The binder covered a largely helical surface, along with a neighbouring loop, on 2,4-dihydroxyhept-2-ene-1,7-dioic acid aldolase from Alphaproteobacteria. The patch mixed aromatic side chains with polar and charged ones.

Target sequence: MTLTAHVPTGHASRYLQQLCKHWGHKFETDFDAQQGRIALPMGAVRMTAAPEALTVTIEPKGDADVEQFKQVVVAHLDRFAFREGPLTFDWQ

The binder was a 115-residue nanobody (VHH), numbered here sequentially rather than by an antibody scheme.

Starting design: QLQLVESGGGLVQAGGSMRLSCAASRNIISYVMGWHRQAPGKQRELVAKIDGDYTLYADSVKGRFTISRDNTKNTVYLQMNSLKVEDTAVYYCAALDWEKSYFYWGQGTQVTVSS

Predicted complex (target, then binder):
Amino acid sequence: MTLTAHVPTGHASRYLQQLCKHWGHKFETDFDAQQGRIALPMGAVRMTAAPEALTVTIEPKGDADVEQFKQVVVAHLDRFAFREGPLTFDWQ
Amino acid sequence: QLQLVESGGGLVQAGGSMRLSCAASRNIISYVMGWHRQAPGKQRELVAKIDGDYTLYADSVKGRFTISRDNTKNTVYLQMNSLKVEDTAVYYCAALDWEKSYFYWGQGTQVTVSS
Repeated sequence: MTLTAHVPTGHASRYLQQLCKHWGHKFETDFDAQQGRIALPMGAVRMTAAPEALTVTIEPKGDADVEQFKQVVVAHLDRFAFREGPLTFDWQ
Repeated sequence: QLQLVESGGGLVQAGGSMRLSCAASRNIISYVMGWHRQAPGKQRELVAKIDGDYTLYADSVKGRFTISRDNTKNTVYLQMNSLKVEDTAVYYCAALDWEKSYFYWGQGTQVTVSS
């Protein structure tokens, strides 16, 4: 039901805020520099920023396509991370 | 909605070259296009992406692979040079629709590099 990825990066807070600002135009969002949550149609996204990692948690709704949900999140964050190259998502 | 169809895969000797193509069912100018690959027993990984004029490559393929696109043909390419056995994988075309927050895959094309 809930999946979590640890994403090594020195820019976790920046990516968290960029993603929340991006989706905040369309979806209910609440965030600061260290924590964020977004209510997407596919389910909830929660993020916590630490100095060396971003933690991303998704909670798909019961009928959601889990692989689609993962890739929507991954691809959006990777676009913000263009300067450092592809981020590594270790999903559990 | 968006359909992606890969072609150009097959068997190639190590050190050889191969060009993959990805035909999209509609205009791709506003999409972030990419190629991913999945080797047996491994997770699918990003190989390359193209976002407007920006390109980005996985470290394992830098200097050997080139992504490009032709927006008038709705087609994305992956030129693979100096191929290694470890490049053997199914290669998937991918597209991110930034405005709709949706991600699309093709069905994949097999690339096999023999020593």

All structures and effects on binding were computed, and none was measured. Each trial made one change to the template, meaning the best design up to that point, and was compared with it.

## Trial 1: L96T

L96T, in CDR3, was predicted to impair binding severely. The leucine had rested against A75 and H76 on a target helix, and with threonine the binder could not be placed reliably. A shorter, more polar side chain probably covered this part of the helix poorly.

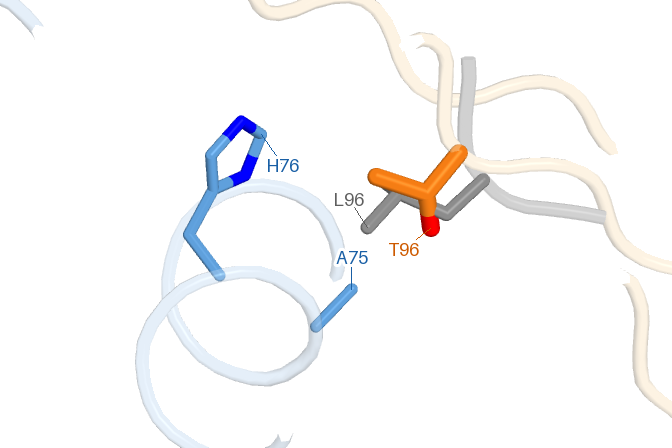
L96T beside target A75 and H76, with the old side chain in gray, the new one in orange and target residues in blue. The close-ups each come from a single predicted structure, whose polar contacts are dashed; the discussion ignores those that don't recur across predictions.

## Trial 2: Y102V

Y102V, also in CDR3, left the ranking essentially unchanged and was not kept. The tyrosine had lain against target Q68, whereas valine made no lasting contact, which suggested that the ring contributed little.

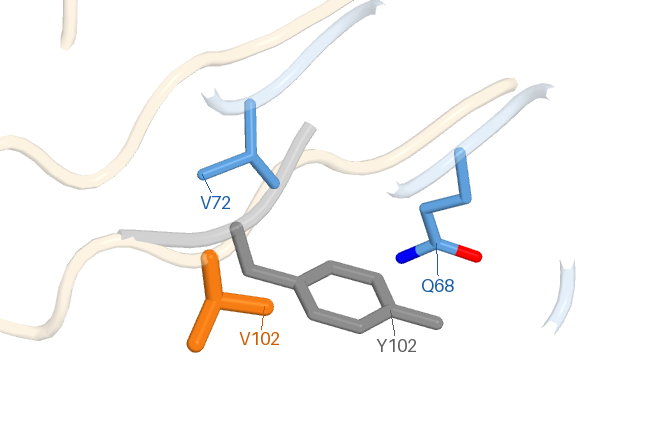
Y102V with target Q68 and V72.

## Trial 3: D51Y

The CDR2 change D51Y came out far behind in the prediction. Aspartate had formed a salt bridge with target R79, and the tyrosine variant gave no dependable model of the complex. Both the lost negative charge and the added bulk may have counted against it.

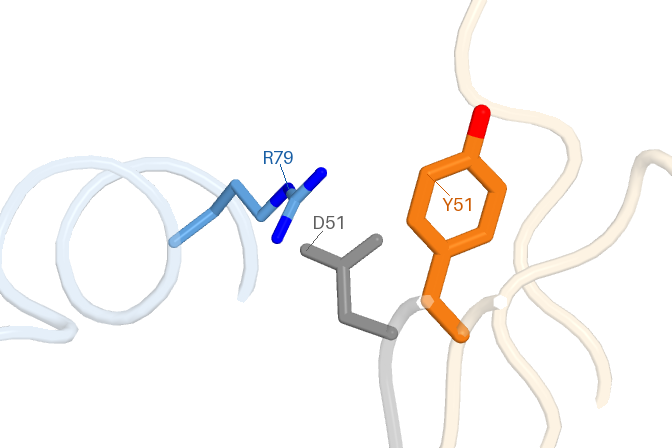
D51Y with target R79.

## Trial 4: W98D

With W98D in CDR3, the design ranked far lower. Tryptophan had nestled among target H22, H76, R79 and F80, and with aspartate no convincing bound arrangement emerged. A small carboxylate presumably could not replace a broad ring against these mostly aromatic neighbours, even with an arginine nearby.

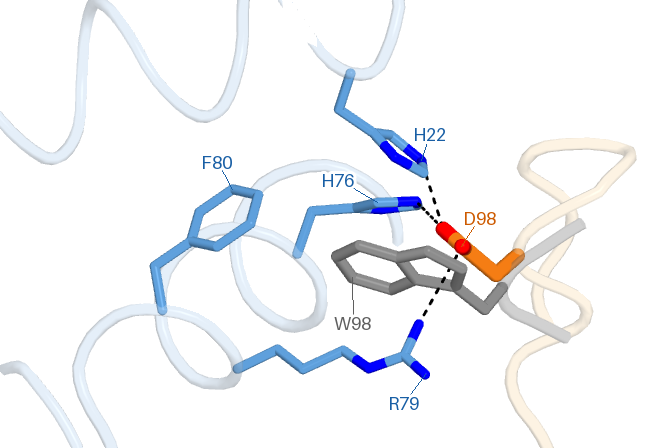
W98D with target H22, H76, R79 and F80.

## Trial 5: D51E

D51E was predicted to impair binding. Glutamate kept the salt bridge to target R79, but binder V32 lost its contact with that arginine, and binder L96 lost its contact with target H76. The extra methylene may have preserved the charge pair at the expense of the surrounding fit.

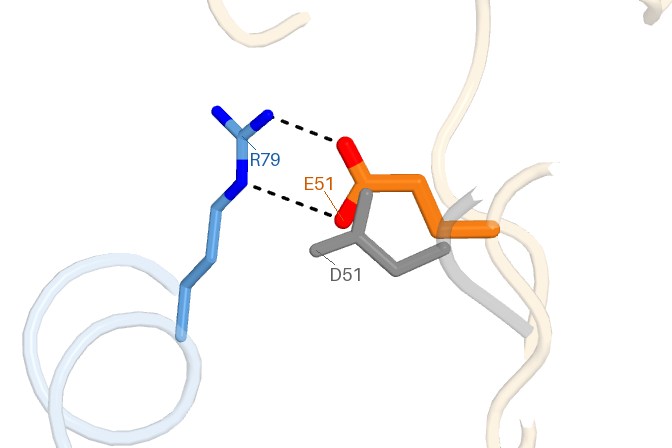
D51E with target R79.

## Trial 6: Y57D

Y57D, in CDR2, ranked higher and became the template. The tyrosine had only grazed target P86, and aspartate had no persistent partner on the target, so the contacts did not explain the gain.

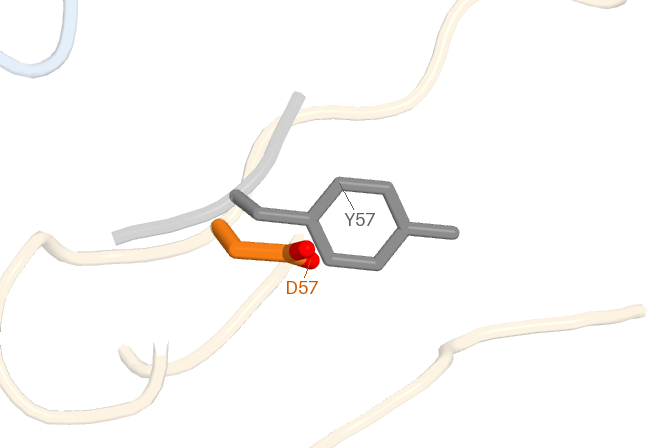
Y57D, with no target residue near enough to be drawn.

## Trial 7: L56I

The adjacent change L56I came out about level with the template, and leucine stayed. Leucine had lain over G85 and P86 in the target loop, while isomeric isoleucine touched F82 and P86. The loop seemed to accept either shape of aliphatic side chain.

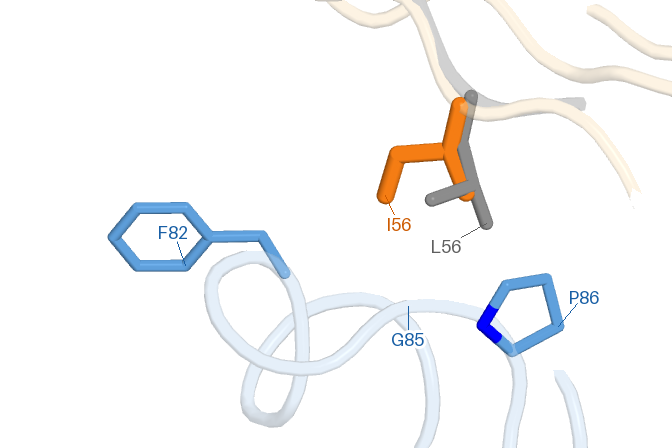
L56I with target F82, G85 and P86.

## Trial 8: L96V

L96V fell far behind in the prediction. Where leucine had met target A75 and H76, valine left the binder's placement uncertain. Valine is nonpolar yet fared like threonine, so the likelier problem was their shared short, beta-branched shape.

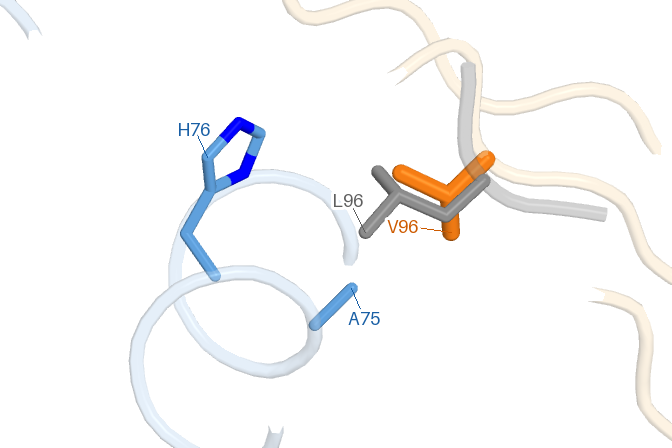
L96V with target A75 and H76.

## Trial 9: F103L

F103L, in CDR3, was predicted to improve binding greatly and joined Y57D in the template. Leucine kept the backbone hydrogen bond to target Q68 and the contact with Q71, and it leaned on V72 where phenylalanine had leaned on A75.

Elsewhere, binder framework residue W105 gained a hydrogen bond to target Q68, while binder L96 and Y102 lost their packing against target H76 and Q68, respectively. The smaller, more flexible side chain may have let this end of CDR3 settle better along the helix.

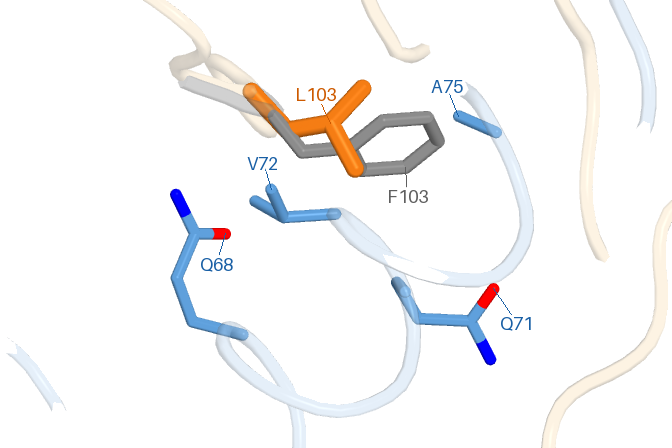
F103L with target Q68, Q71, V72 and A75.

## Trial 10: Y102L

Y102L made no appreciable difference to the ranking and was not carried forward. In this template the tyrosine only brushed target Q68 and V72. Leucine held no stable contact, although binder L46 gained one with target P86. As with valine, position 102 appeared peripheral.

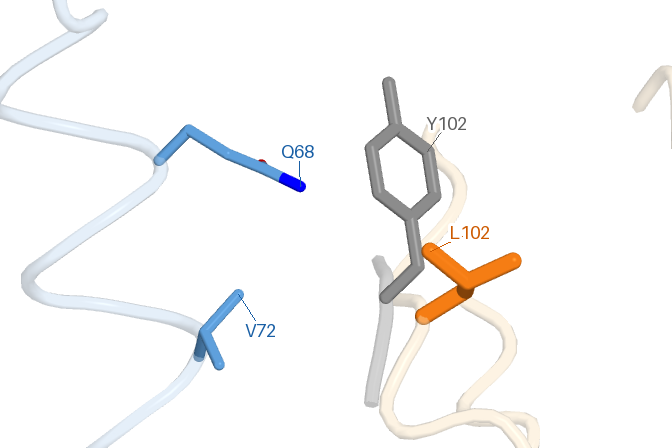
Y102L with target Q68 and V72.

## Trial 11: W98F

W98F ranked lower than the template. Phenylalanine still touched target H22, H76, R79 and F80, and it added a backbone hydrogen bond to H22. The contacts alone did not account for the drop, but the smaller ring may have filled the site less completely.

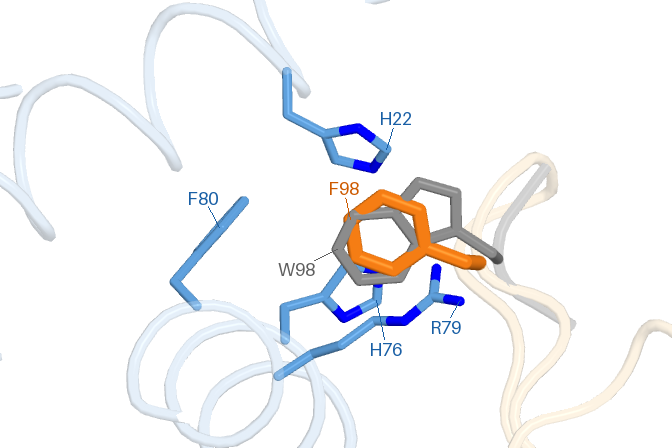
W98F with target H22, H76, R79 and F80.

## Trial 12: W98E

W98E was predicted to impair binding sharply. Tryptophan's contacts with target H22, H76, R79 and F80 gave way to a complex that could not be modelled with confidence. Glutamate reaches further than aspartate, but apparently was no substitute for a flat aromatic face either.

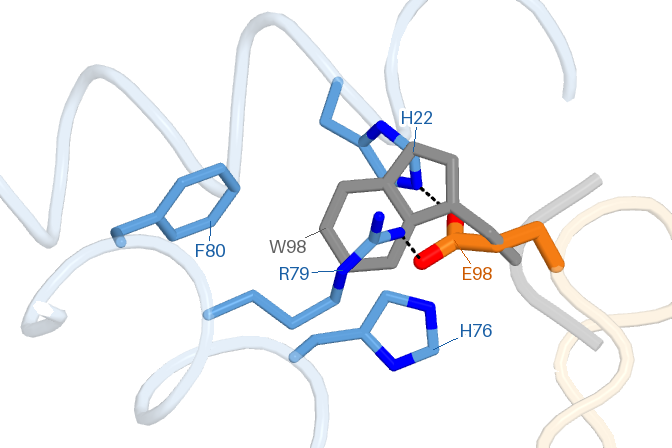
W98E with target H22, H76, R79 and F80.

## Trial 13: W98D

W98D, now made on the Y57D/F103L template, again came out far behind in the prediction. Without the ring among target H22, H76, R79 and F80, the binder had no well-defined position. The gains elsewhere evidently did not make tryptophan dispensable.

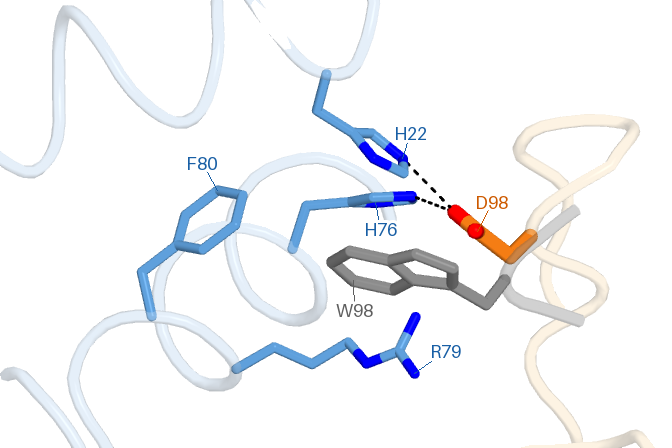
W98D with target H22, H76, R79 and F80.

## Trial 14: S101L

The CDR3 change S101L ranked far lower. Serine had both touched target W23 and hydrogen-bonded to it. Leucine lost the bond while contacting target W23, F27, L40, P41 and M42. Target H76 also gained packing from binder L96 and a backbone hydrogen bond from binder W98.

The wider contact did not help, perhaps because the bond to W23 mattered more, or because leucine's bulk pushed CDR3 into a less favorable position.

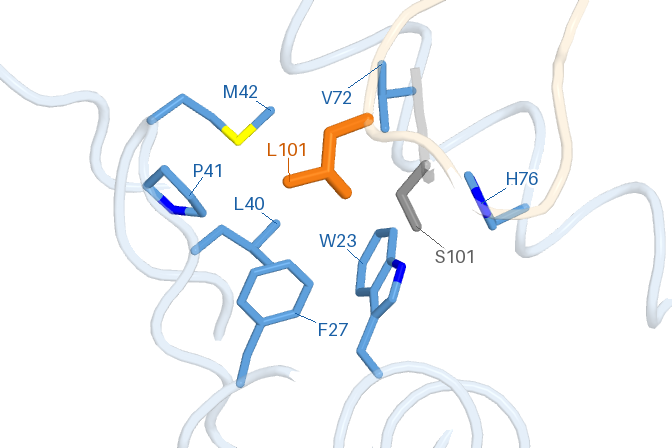
S101L with target W23, F27, L40, P41, M42, V72 and H76.

## Trial 15: D51T

D51T was predicted to impair binding heavily. Neutral threonine could not reproduce the salt bridge to target R79, and no reliable binding geometry was found. Since threonine is small, this pointed to the missing charge as a problem even without tyrosine's bulk.

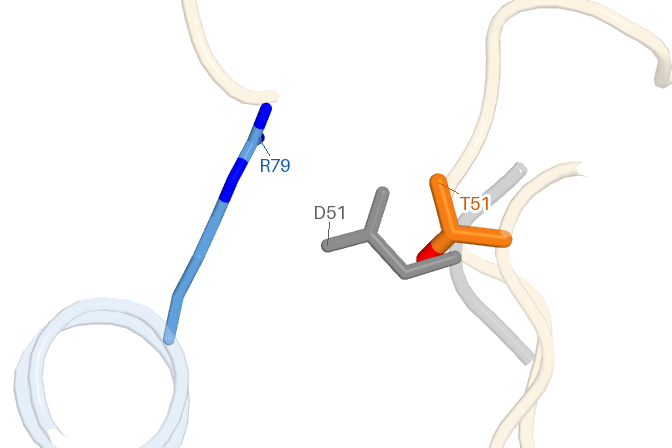
D51T with target R79.

## Trial 16: W98L

With W98L, the design ranked far below the template. Of tryptophan's target partners, leucine kept R79 and lost H22, H76 and F80. New contacts from binder L46 to target P86 and from binder Y102 to target Q68 did not compensate. Hydrophobic character alone seemed insufficient here.

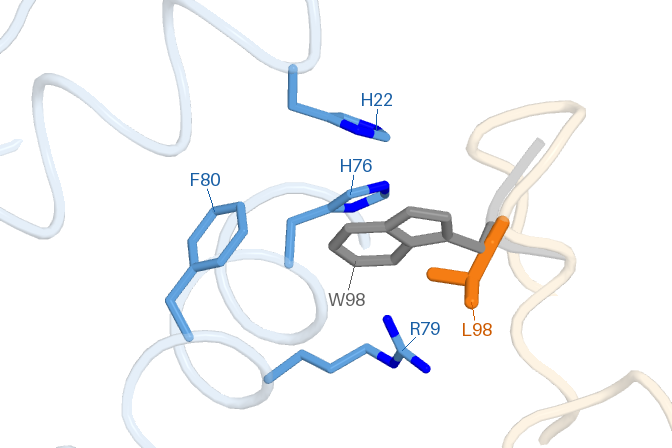
W98L with target H22, H76, R79 and F80.

## Trial 17: K49H

K49H, in CDR2, came out ahead in the prediction and was added to the template. Lysine had hydrogen-bonded to the backbone of target D78, whereas histidine rested against that residue. Binder L56 gained contacts with target D78 and F82, and binder L46 with target P86. The compact ring may have allowed these leucines to sit closer to the helix end and the loop beyond it.

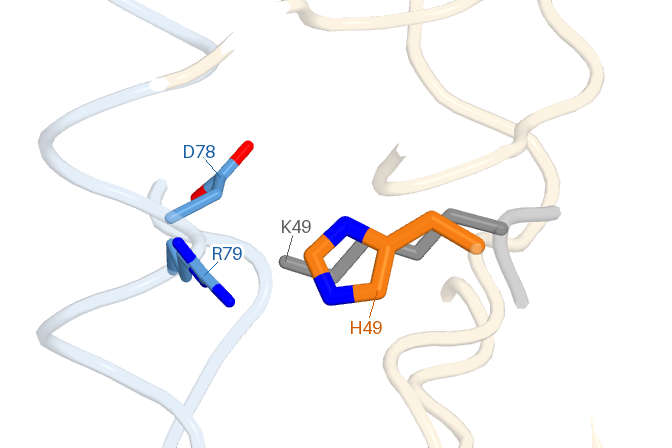
K49H with target D78 and R79.

## Trial 18: W98L

Repeated on the template carrying K49H, W98L was again predicted to impair binding strongly. Leucine reached target H22 and R79 but missed H76 and F80. Binder L96 picked up target H76, while the binder framework lost the contact from Q43 to target W91 and the backbone hydrogen bond from R44 to target Q71. These losses suggested that the whole binder had shifted.

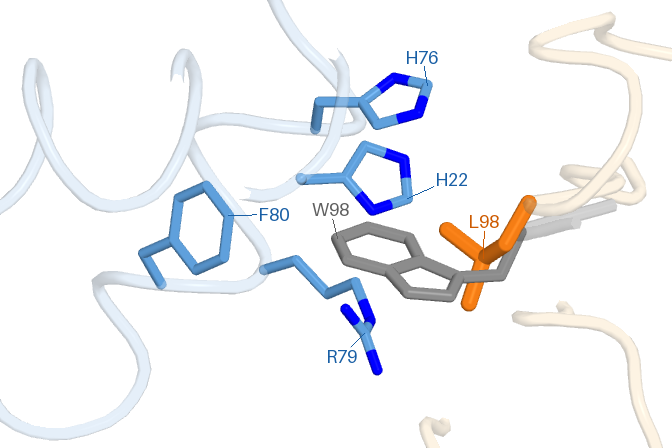
W98L with target H22, H76, R79 and F80.

## Trial 19: L103F

L103F, which restored the starting residue, ranked far lower, so leucine stayed. Both side chains touched target Q71 and A75, and the backbone hydrogen bond to Q68 remained, but only leucine reached V72.

Binder L96 and Y102 regained target H76 and Q68, respectively, while binder Q43, R44 and W105 lost their respective interactions with target W91, Q71 and Q68. This largely mirrored trial 9 and supported the idea that leucine helped seat the framework against the target.

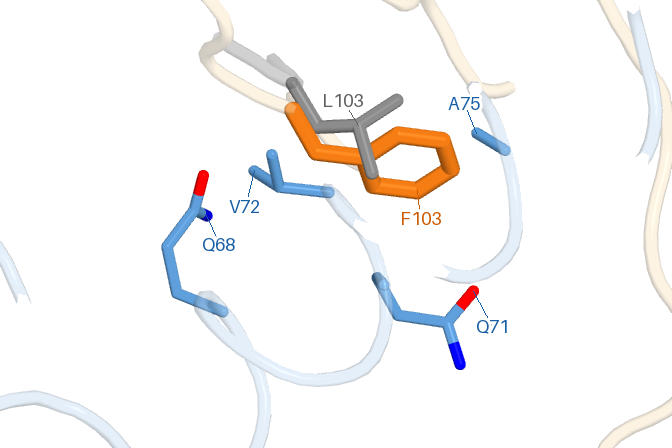
L103F with target Q68, Q71, V72 and A75.

## The final design

The best design overall was K49H/Y57D/F103L. It ranked far higher than the start, and its interface was predicted with confidence.

Final sequence: QLQLVESGGGLVQAGGSMRLSCAASRNIISYVMGWHRQAPGKQRELVAHIDGDYTLDADSVKGRFTISRDNTKNTVYLQMNSLKVEDTAVYYCAALDWEKSYLYWGQGTQVTVSS

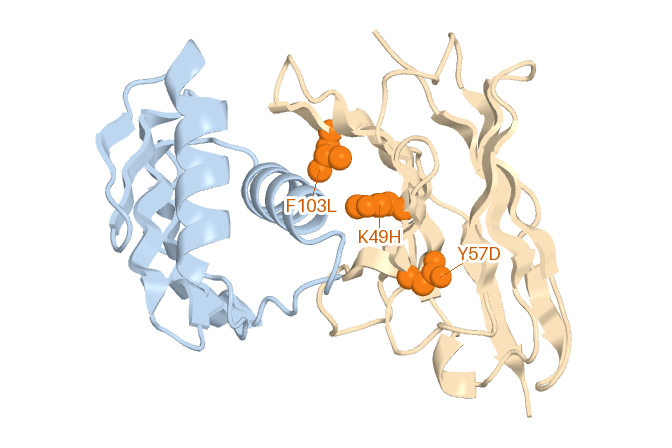
The final complex, with the target in pale blue, the binder in pale orange and the side chains changed by K49H/Y57D/F103L as orange spheres.

## What the target wanted from a binder

The predictions favored an interface centered on target R79 and its aromatic neighbours. Binder position 98 did best with tryptophan, spanning target H22, H76, R79 and F80, and position 51 with aspartate, whose charge and length appeared to suit R79. In the rest of CDR3, the preferred residues were leucine at 96 against target A75, serine at 101 bonded to target W23, and leucine at 103 along target Q71, V72 and A75.

In CDR2, histidine was favored over lysine at 49, beside target D78, and aspartate over tyrosine at 57, for no reason evident in the contacts. Binder position 56 tolerated isoleucine, and 102 tolerated valine or leucine.

The changes to avoid, by these predictions, were smaller or acidic side chains at 98, neutral or longer ones at 51, short beta-branched ones at 96, leucine at 101 and phenylalanine at 103.